The target is a DUF4404 domain-containing protein from Planctomycetota: MSHKELNEALEIVRRELSSNEQLDPTDVARLRSTMEQIETALQHQPQNSESLSENVTSAASSFEQSHPRLTETLGQIADMLQQMGI

The starting binder is a nanobody (VHH): QVQLVETGGGLVQPGGSLRLSCTASGFIFRFFSMNWVRQAPGKGLEWLSGISGIGTTTYYVDSVKGRFTISRDNAKNTLYLQMNSLQPDDTAVYFCARPSPIRGYLGSGYSYWGQGTQVTVSS

Folding the sequences together gives this model.
Amino acid sequence: MSHKELNEALEIVRRELSSNEQLDPTDVARLRSTMEQIETALQHQPQNSESLSENVTSAASSFEQSHPRLTETLGQIADMLQQMGI
Amino acid sequence: QVQLVETGGGLVQPGGSLRLSCTASGFIFRFFSMNWVRQAPGKGLEWLSGISGIGTTTYYVDSVKGRFTISRDNAKNTLYLQMNSLQPDDTAVYFCARPSPIRGYLGSGYSYWGQGTQVTVSS
């Protein structure tokens, strides 16, 4: 697995967050913070202090009723992070 | 890790019914859309039906509309295909699949699926 696929998934999420004004600002802020943590971890390869996969899963739950495609992309990000051990 | 296990296949006569089940593990099932596909003897894979993660939107190929019904029970991590009015042309191995919307993940259109369950429609 390469970081390319993860970065593509993250970019899809970024575009959805920027274009969809129906999203709860608190949920958006939490998700953006988690995405920044992922990007930082990919550059520095830190050992986890908190599971990024679990954080993505938690954030995705806020969207599962209203935004099924966003939820699915976040689910795939969580899977990729879990395979990477972060 | 991701695991999909299909069950419920068997031998039925034309006009009969079967209900297939697919049990999922290793991922948060309710987050993902799911598909049924089949492979008839000597043929390629044929997409049949899809369902959204929460189960509110369903899709069917024209040849099975009105005869097959896709559903899911997210509390049981299980996907279903109710097949009615079965005909010999429905004979195939049936797979449940988790599609990948990310083209670069495992290649275009690649998904996870199980080992399949055999459905045979014969007099």
């Amino acid at each position: 697995m390469s970081h390319k696929e993860l970065n593509e998934a993250l970019e899809i999420v970024r575009r959805e967050l920027s274009s969809n004004e129906q999203l709860d600002p608190t949920d958006v802020a939490r998700l953006r913070s988690t995405m920044e943590q992922i990007e930082t971890a990919l550059q520095h390869q830190p050992q986890n202090s908190e599971s990024l996969s679990e954080n993505v899963t938690s954030a995705a739950s806020s969207f599962e009723q209203s935004h099924p495609r966003l939820t699915e992309t976040l689910g795939q990000i969580a899977d990729m992070l879990q395979q990477m051990g972060i | 890790q991701v695991q999909l296990v299909e069950t419920g296949g068997g031998l039925v006569q034309p006009g009969g019914s079967l209900r297939l089940s697919c049990t999922a593990s290793g991922f948060i099932f309710r987050f993902f859309s799911m598909n049924w596909v089949r492979q008839a003897p000597g043929k390629g894979l044929e997409w049949l039906s899809g369902i959204s993660g929460i189960g509110t939107t369903t899709y069917y190929v024209d040849s099975v509309k009105g005869r097959f019904t896709i559903s899911r029970d997210n509390a049981k991590n299980t996907l279903y295909l109710q097949m009615n009015s079965l005909q010999p042309d429905d004979t195939a191995v049936y797979f449940c699949a988790r599609p990948s919307p990310i083209r670069g993940y495992l290649g275009s259109g690649y998904s996870y699926w199980g080992q399949g369950t055999q459905v045979t429609v014969s007099s």

The site is helical and includes target residues from Glu5 to Ile12 and from Thr57 to Gln83, many of them polar or acidic. Numbering is sequential along each chain and follows no antibody scheme. All structures here are models, and the changes in binding are computed estimates that no experiment has checked. Each candidate is built from, and compared with, the working design, meaning the best so far.

## Candidate 1: S100L and Y105S

In the binder's CDR3, Ser100 grazes target Gln76 and Tyr105 rests against target Glu5. With both mutated, predicted affinity is essentially unchanged, so the starting design stays. Leu100 makes similarly faint contact and Ser105 makes none that lasts, suggesting that the tyrosine contributes little.

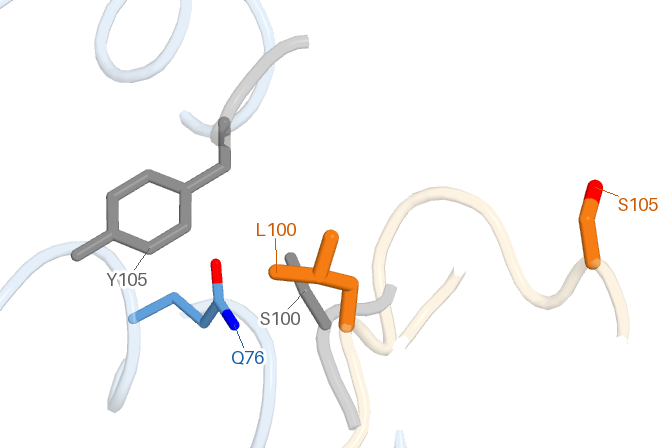
S100L and Y105S near target Gln76, with old side chains gray, new ones orange and target residues blue. These views use one predicted model apiece and draw its polar contacts as dashes; only those that persist from model to model count as bonds in the text.

## Candidate 2: P101V

Binder Pro101 lies against target Gln76. The valine version outperforms it in silico, and P101V enters the working design. Val101 contacts target Glu72, Thr73 and Gln76, and hydrogen-bonds to Gln76 through its backbone. Unlike proline, valine has a backbone NH to donate, which may explain the gain along with the broader packing.

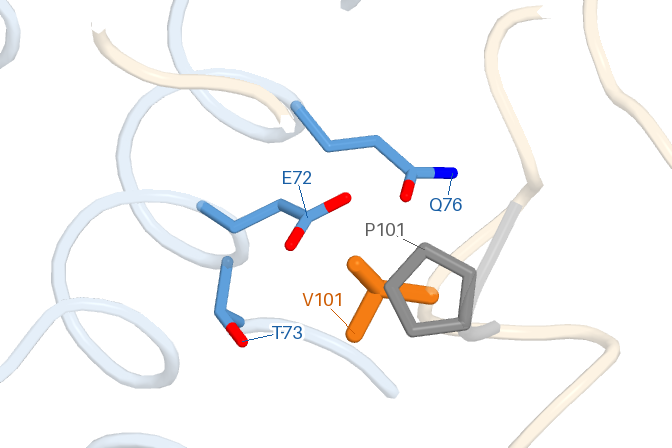
P101V with target Glu72, Thr73 and Gln76.

## Candidate 3: F32Y

Phe32, in the binder's CDR1, covers target Glu72, Gly75 and Gln76. Predicted affinity decreases with tyrosine. Tyr32 hydrogen-bonds to target Asp79 and the backbone of Gly75 and Gln76, but leaves Glu72. Among other shifts, binder Tyr112 loses its hydrogen bond to target Gln83. The new bonds may not repay the cost of stripping water from the hydroxyl and accommodating it.

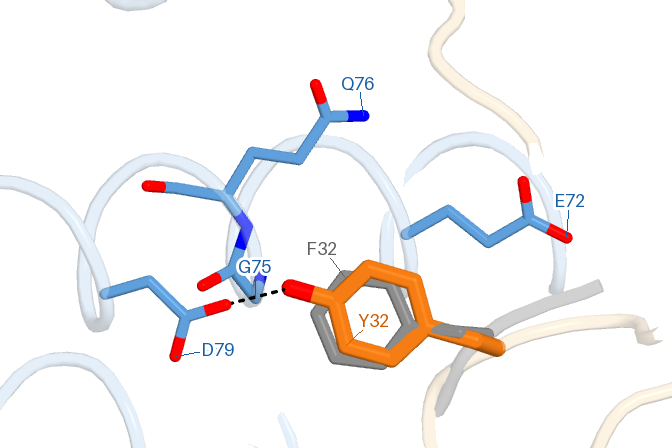
F32Y with target Glu72, Gly75, Gln76 and Asp79.

## Candidate 4: F31Y and P99K

Binder Phe31, in CDR1, nestles among target Thr57, Ala60, Ser61, Glu64 and Thr71, while Pro99 in CDR3 only brushes Glu72. This candidate underperforms by a wide margin in silico. The binding pose shifts, Tyr31 hydrogen-bonds to the Thr57 backbone, and Lys99 skims target Glu72 and Gln76. Either mutation, or both, could be responsible.

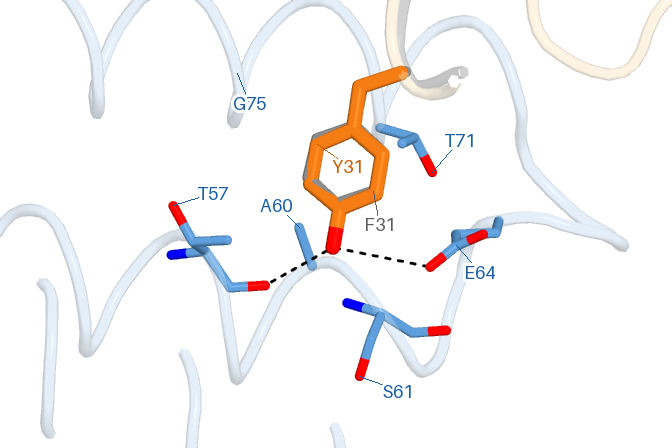
F31Y with target Thr57, Ala60, Ser61, Glu64 and Thr71.

## Candidate 5: I102H and Y105K

In the working design's CDR3, Ile102 touches target Glu8 and Ala9, and Tyr105 no longer has a stable partner. The pair of mutations lowers predicted affinity. His102 scarcely reaches target Glu8 and Ile12, and Lys105 stays unengaged. Lost aliphatic packing at 102 is a plausible cause, though the two effects are not separated.

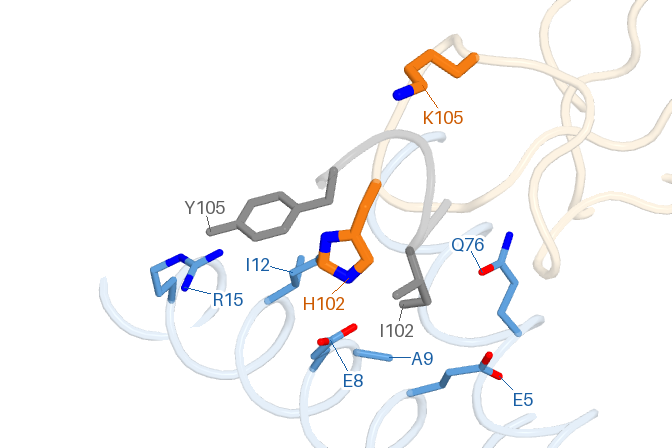
I102H and Y105K with target residues including Glu8, Ala9 and Ile12.

## Candidate 6: R98Y

Arg98 in the binder's CDR3 forms a salt bridge with target Asp79. Tyrosine underperforms here in silico. It leans on target Gln76, but a neutral ring probably cannot make up for the lost charge pair.

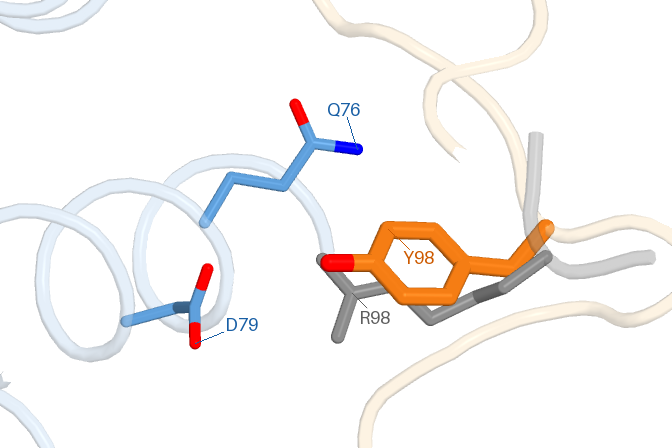
R98Y with target Gln76 and Asp79.

## Candidate 7: F32W and Y105G

Binder Phe32 sits over target Glu72, Gly75 and Gln76, whereas Tyr105 makes no lasting contact. Predicted affinity decreases. Trp32 keeps the same partners, but although hydrogen bonds appear elsewhere, binder Phe31 loses target Ser61 and binder Tyr112 loses target Gln83. The larger ring may unsettle its neighbors, or the glycine may loosen CDR3.

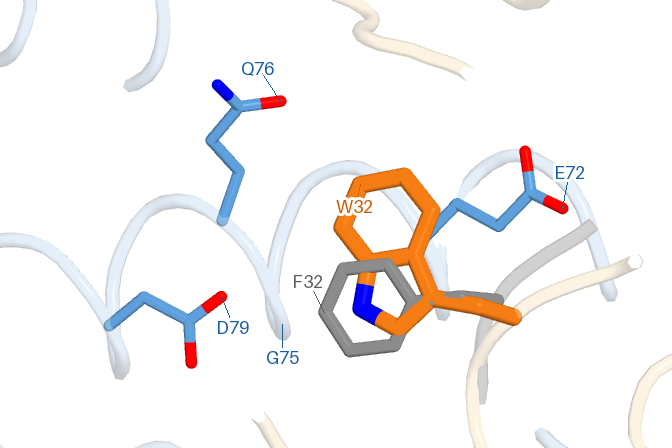
F32W with target Glu72, Gly75, Gln76 and Asp79.

## Candidate 8: F31Y

This mutation now appears alone, at the binder ring surrounded by target Thr57, Ala60, Ser61, Glu64 and Thr71. It underperforms in silico, though less severely than with P99K, suggesting that the lysine adds its own penalty. Tyr31 trades packing against Thr57 and Ser61 for hydrogen bonds to their backbone. Helical backbone is largely hydrogen-bonded already, so that trade probably earns little.

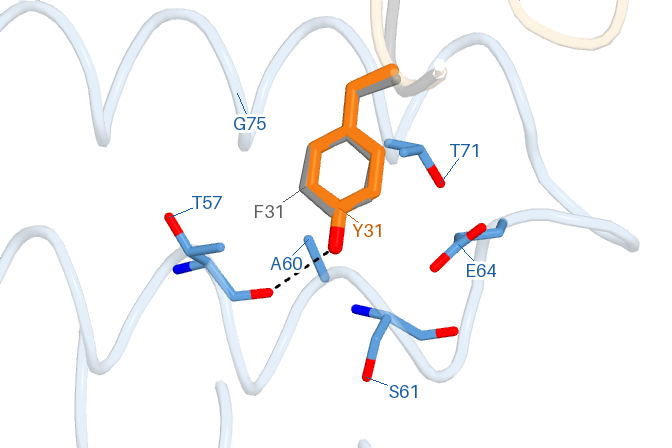
F31Y amid target Thr57, Ala60, Ser61, Glu64 and Thr71.

## Candidate 9: S100N

Binder Ser100 makes only glancing contact with target Gln76. Predicted affinity increases with asparagine, and S100N joins P101V in the working design. Asn100 hydrogen-bonds to Gln76, likely because its amide reaches farther than serine's hydroxyl and offers polar groups that leucine lacks. This apparently outweighs binder Val101 losing touch with target Thr73.

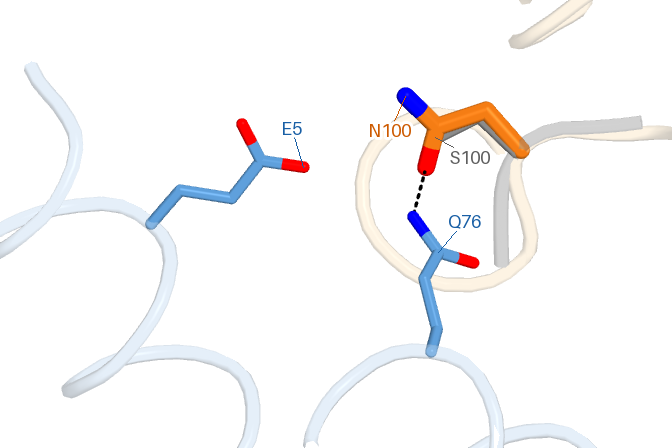
S100N with target Glu5 and Gln76.

## Candidate 10: L106R

Leu106 in the binder's CDR3 just reaches target Glu8. Arginine performs about equally in silico and is not kept. Arg106 finds no stable partner, a reminder that a positive charge near an acidic surface does not guarantee a salt bridge.

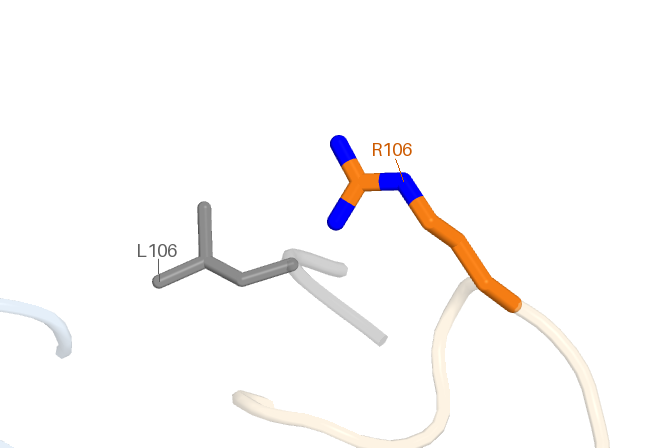
L106R, with no target residue close enough to draw.

## Candidate 11: S33N

Ser33 in the binder's CDR1 hydrogen-bonds to target Glu72 through both backbone and side chain. The mutation decreases predicted affinity. Asn33 still touches Glu72 but forms neither bond, and binder Ile102 loses contact with target Gln76. Serine's short reach seems to give the spacing that the carboxylate needs.

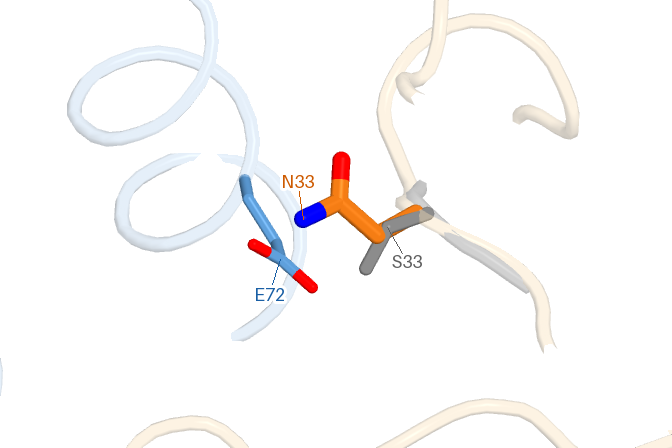
S33N with target Glu72.

## Candidate 12: F31I

Binder Phe31 currently lies across target Thr57, Ala60, Ser61 and Thr71. With isoleucine, predicted affinity decreases sharply. Ile31 meets only target Glu64 and Thr71. Hydrophobicity alone appears insufficient, since a short branched chain cannot cover the same surface as a flat ring.

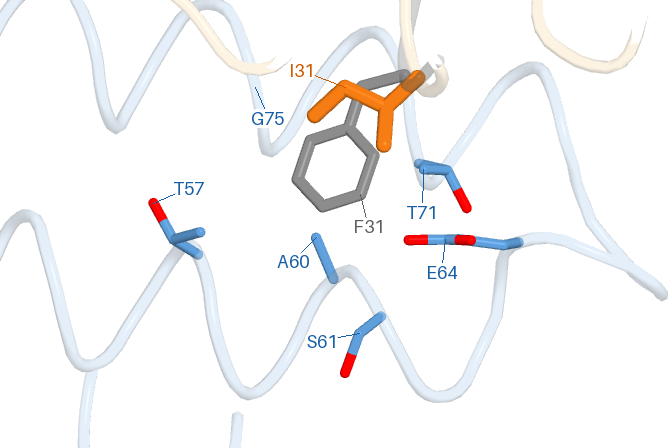
F31I with target Thr57, Ala60, Ser61, Glu64 and Thr71.

## Candidate 13: R30G

Arg30 in the binder's CDR1 lies alongside target Glu64 and forms a salt bridge with it. Predicted affinity holds roughly steady with glycine, and the working design keeps arginine. Gly30 hardly contacts Glu64, so the bridge seems to be worth little, perhaps because water competes for both charges.

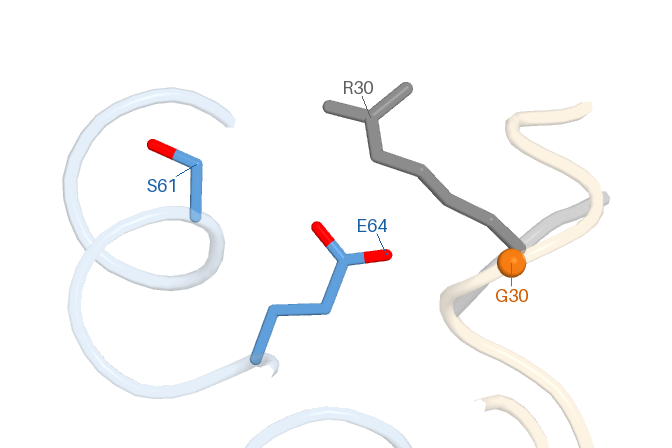
R30G with target Ser61 and Glu64.

## Candidate 14: F27L and I102V

Binder Phe27, in CDR1, brushes target Asp79, and binder Ile102 contacts target Glu5, Ala9 and Gln76. The candidate roughly matches the working design in silico and is set aside. Leu27 has no lasting contact, Val102 meets target Glu5, Glu8 and Ala9, and binder Val101 regains target Thr73. Small gains and losses may cancel.

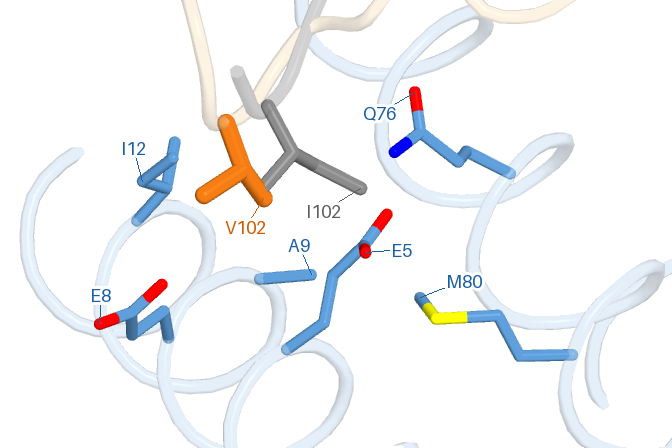
I102V with target residues including Glu5, Glu8, Ala9 and Gln76.

## Candidate 15: S33N and N100T

Binder Ser33 and Asn100 hydrogen-bond to target Glu72 and Gln76, respectively. Replacing both brings a large decrease in predicted affinity. Asn33 merely rests against Glu72, and Thr100 grazes Gln76. The loss exceeds that from S33N alone, which supports a contribution from the Asn100 bond.

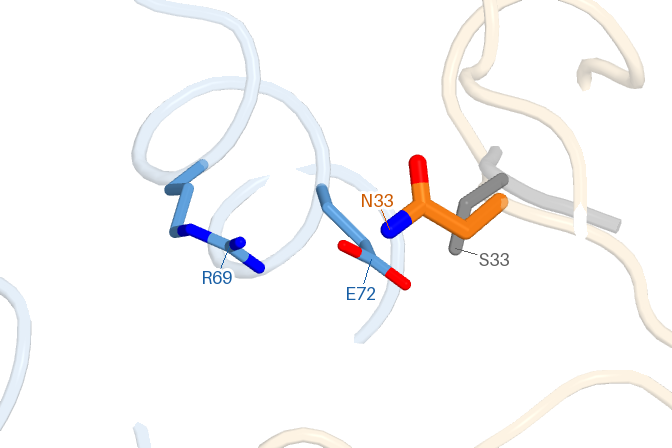
S33N with target Arg69 and Glu72.

## Candidate 16: I102V and G104P

Binder Ile102 touches target Glu5, Ala9 and Gln76, while nearby Gly104 in CDR3 has no consistent partner. This pair outperforms the working design in silico, and both mutations are kept. Val102 retains those contacts and adds target Glu8 and Ile12, and binder Arg103 gains a salt bridge to Glu8. Pro104 does not itself engage the target. Since I102V brings no gain alongside F27L, proline may help by stiffening the loop in a favorable shape, but neither mutation is tested alone.

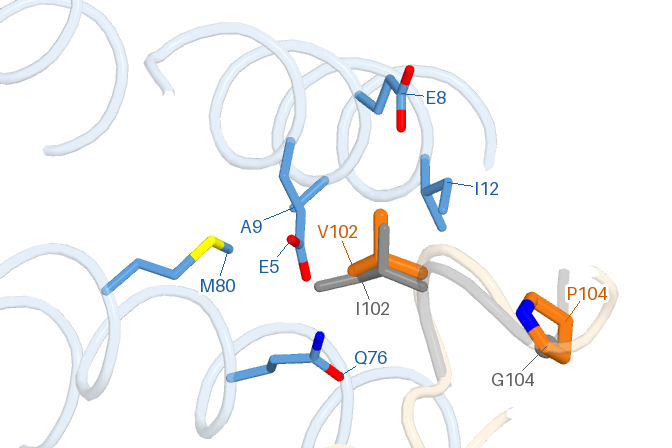
I102V and G104P with target residues including Glu5, Glu8, Ala9, Ile12 and Gln76.

## The final design

The best design carries P101V, S100N, I102V and G104P: QVQLVETGGGLVQPGGSLRLSCTASGFIFRFFSMNWVRQAPGKGLEWLSGISGIGTTTYYVDSVKGRFTISRDNAKNTLYLQMNSLQPDDTAVYFCARPNVVRPYLGSGYSYWGQGTQVTVSS

It far outperforms the starting nanobody in silico, and its interface is predicted with confidence.

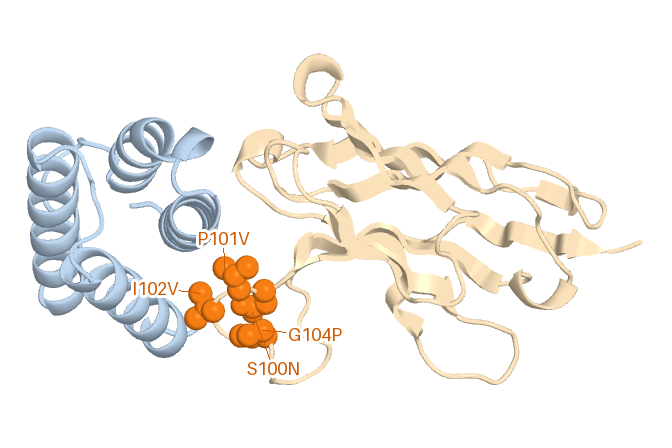
The final complex, with the target pale blue, the binder pale orange and mutated side chains as orange spheres.

## What this target wants

In the binder's CDR1, the predictions favor plain phenyl rings at 31 and 32, facing the target helices around Ala60 and Gly75, and a small serine at 33 to hydrogen-bond with target Glu72. In CDR3, they favor arginine at 98 for target Asp79, an amide at 100 and an available backbone NH at 101 for target Gln76, and compact aliphatic side chains at 101 and 102. Valine at 102 does best together with proline at 104, where binder Arg103 pairs with target Glu8.

Binder positions 30 and 106, and probably 27 and 105, appear more forgiving. The models argue against adding a hydroxyl to either phenyl ring, replacing the ring at 31 with a branched chain, lengthening Ser33 or removing the charge at 98. Extra hydrogen bonds are not expected to help when they displace well-fitted aromatic packing.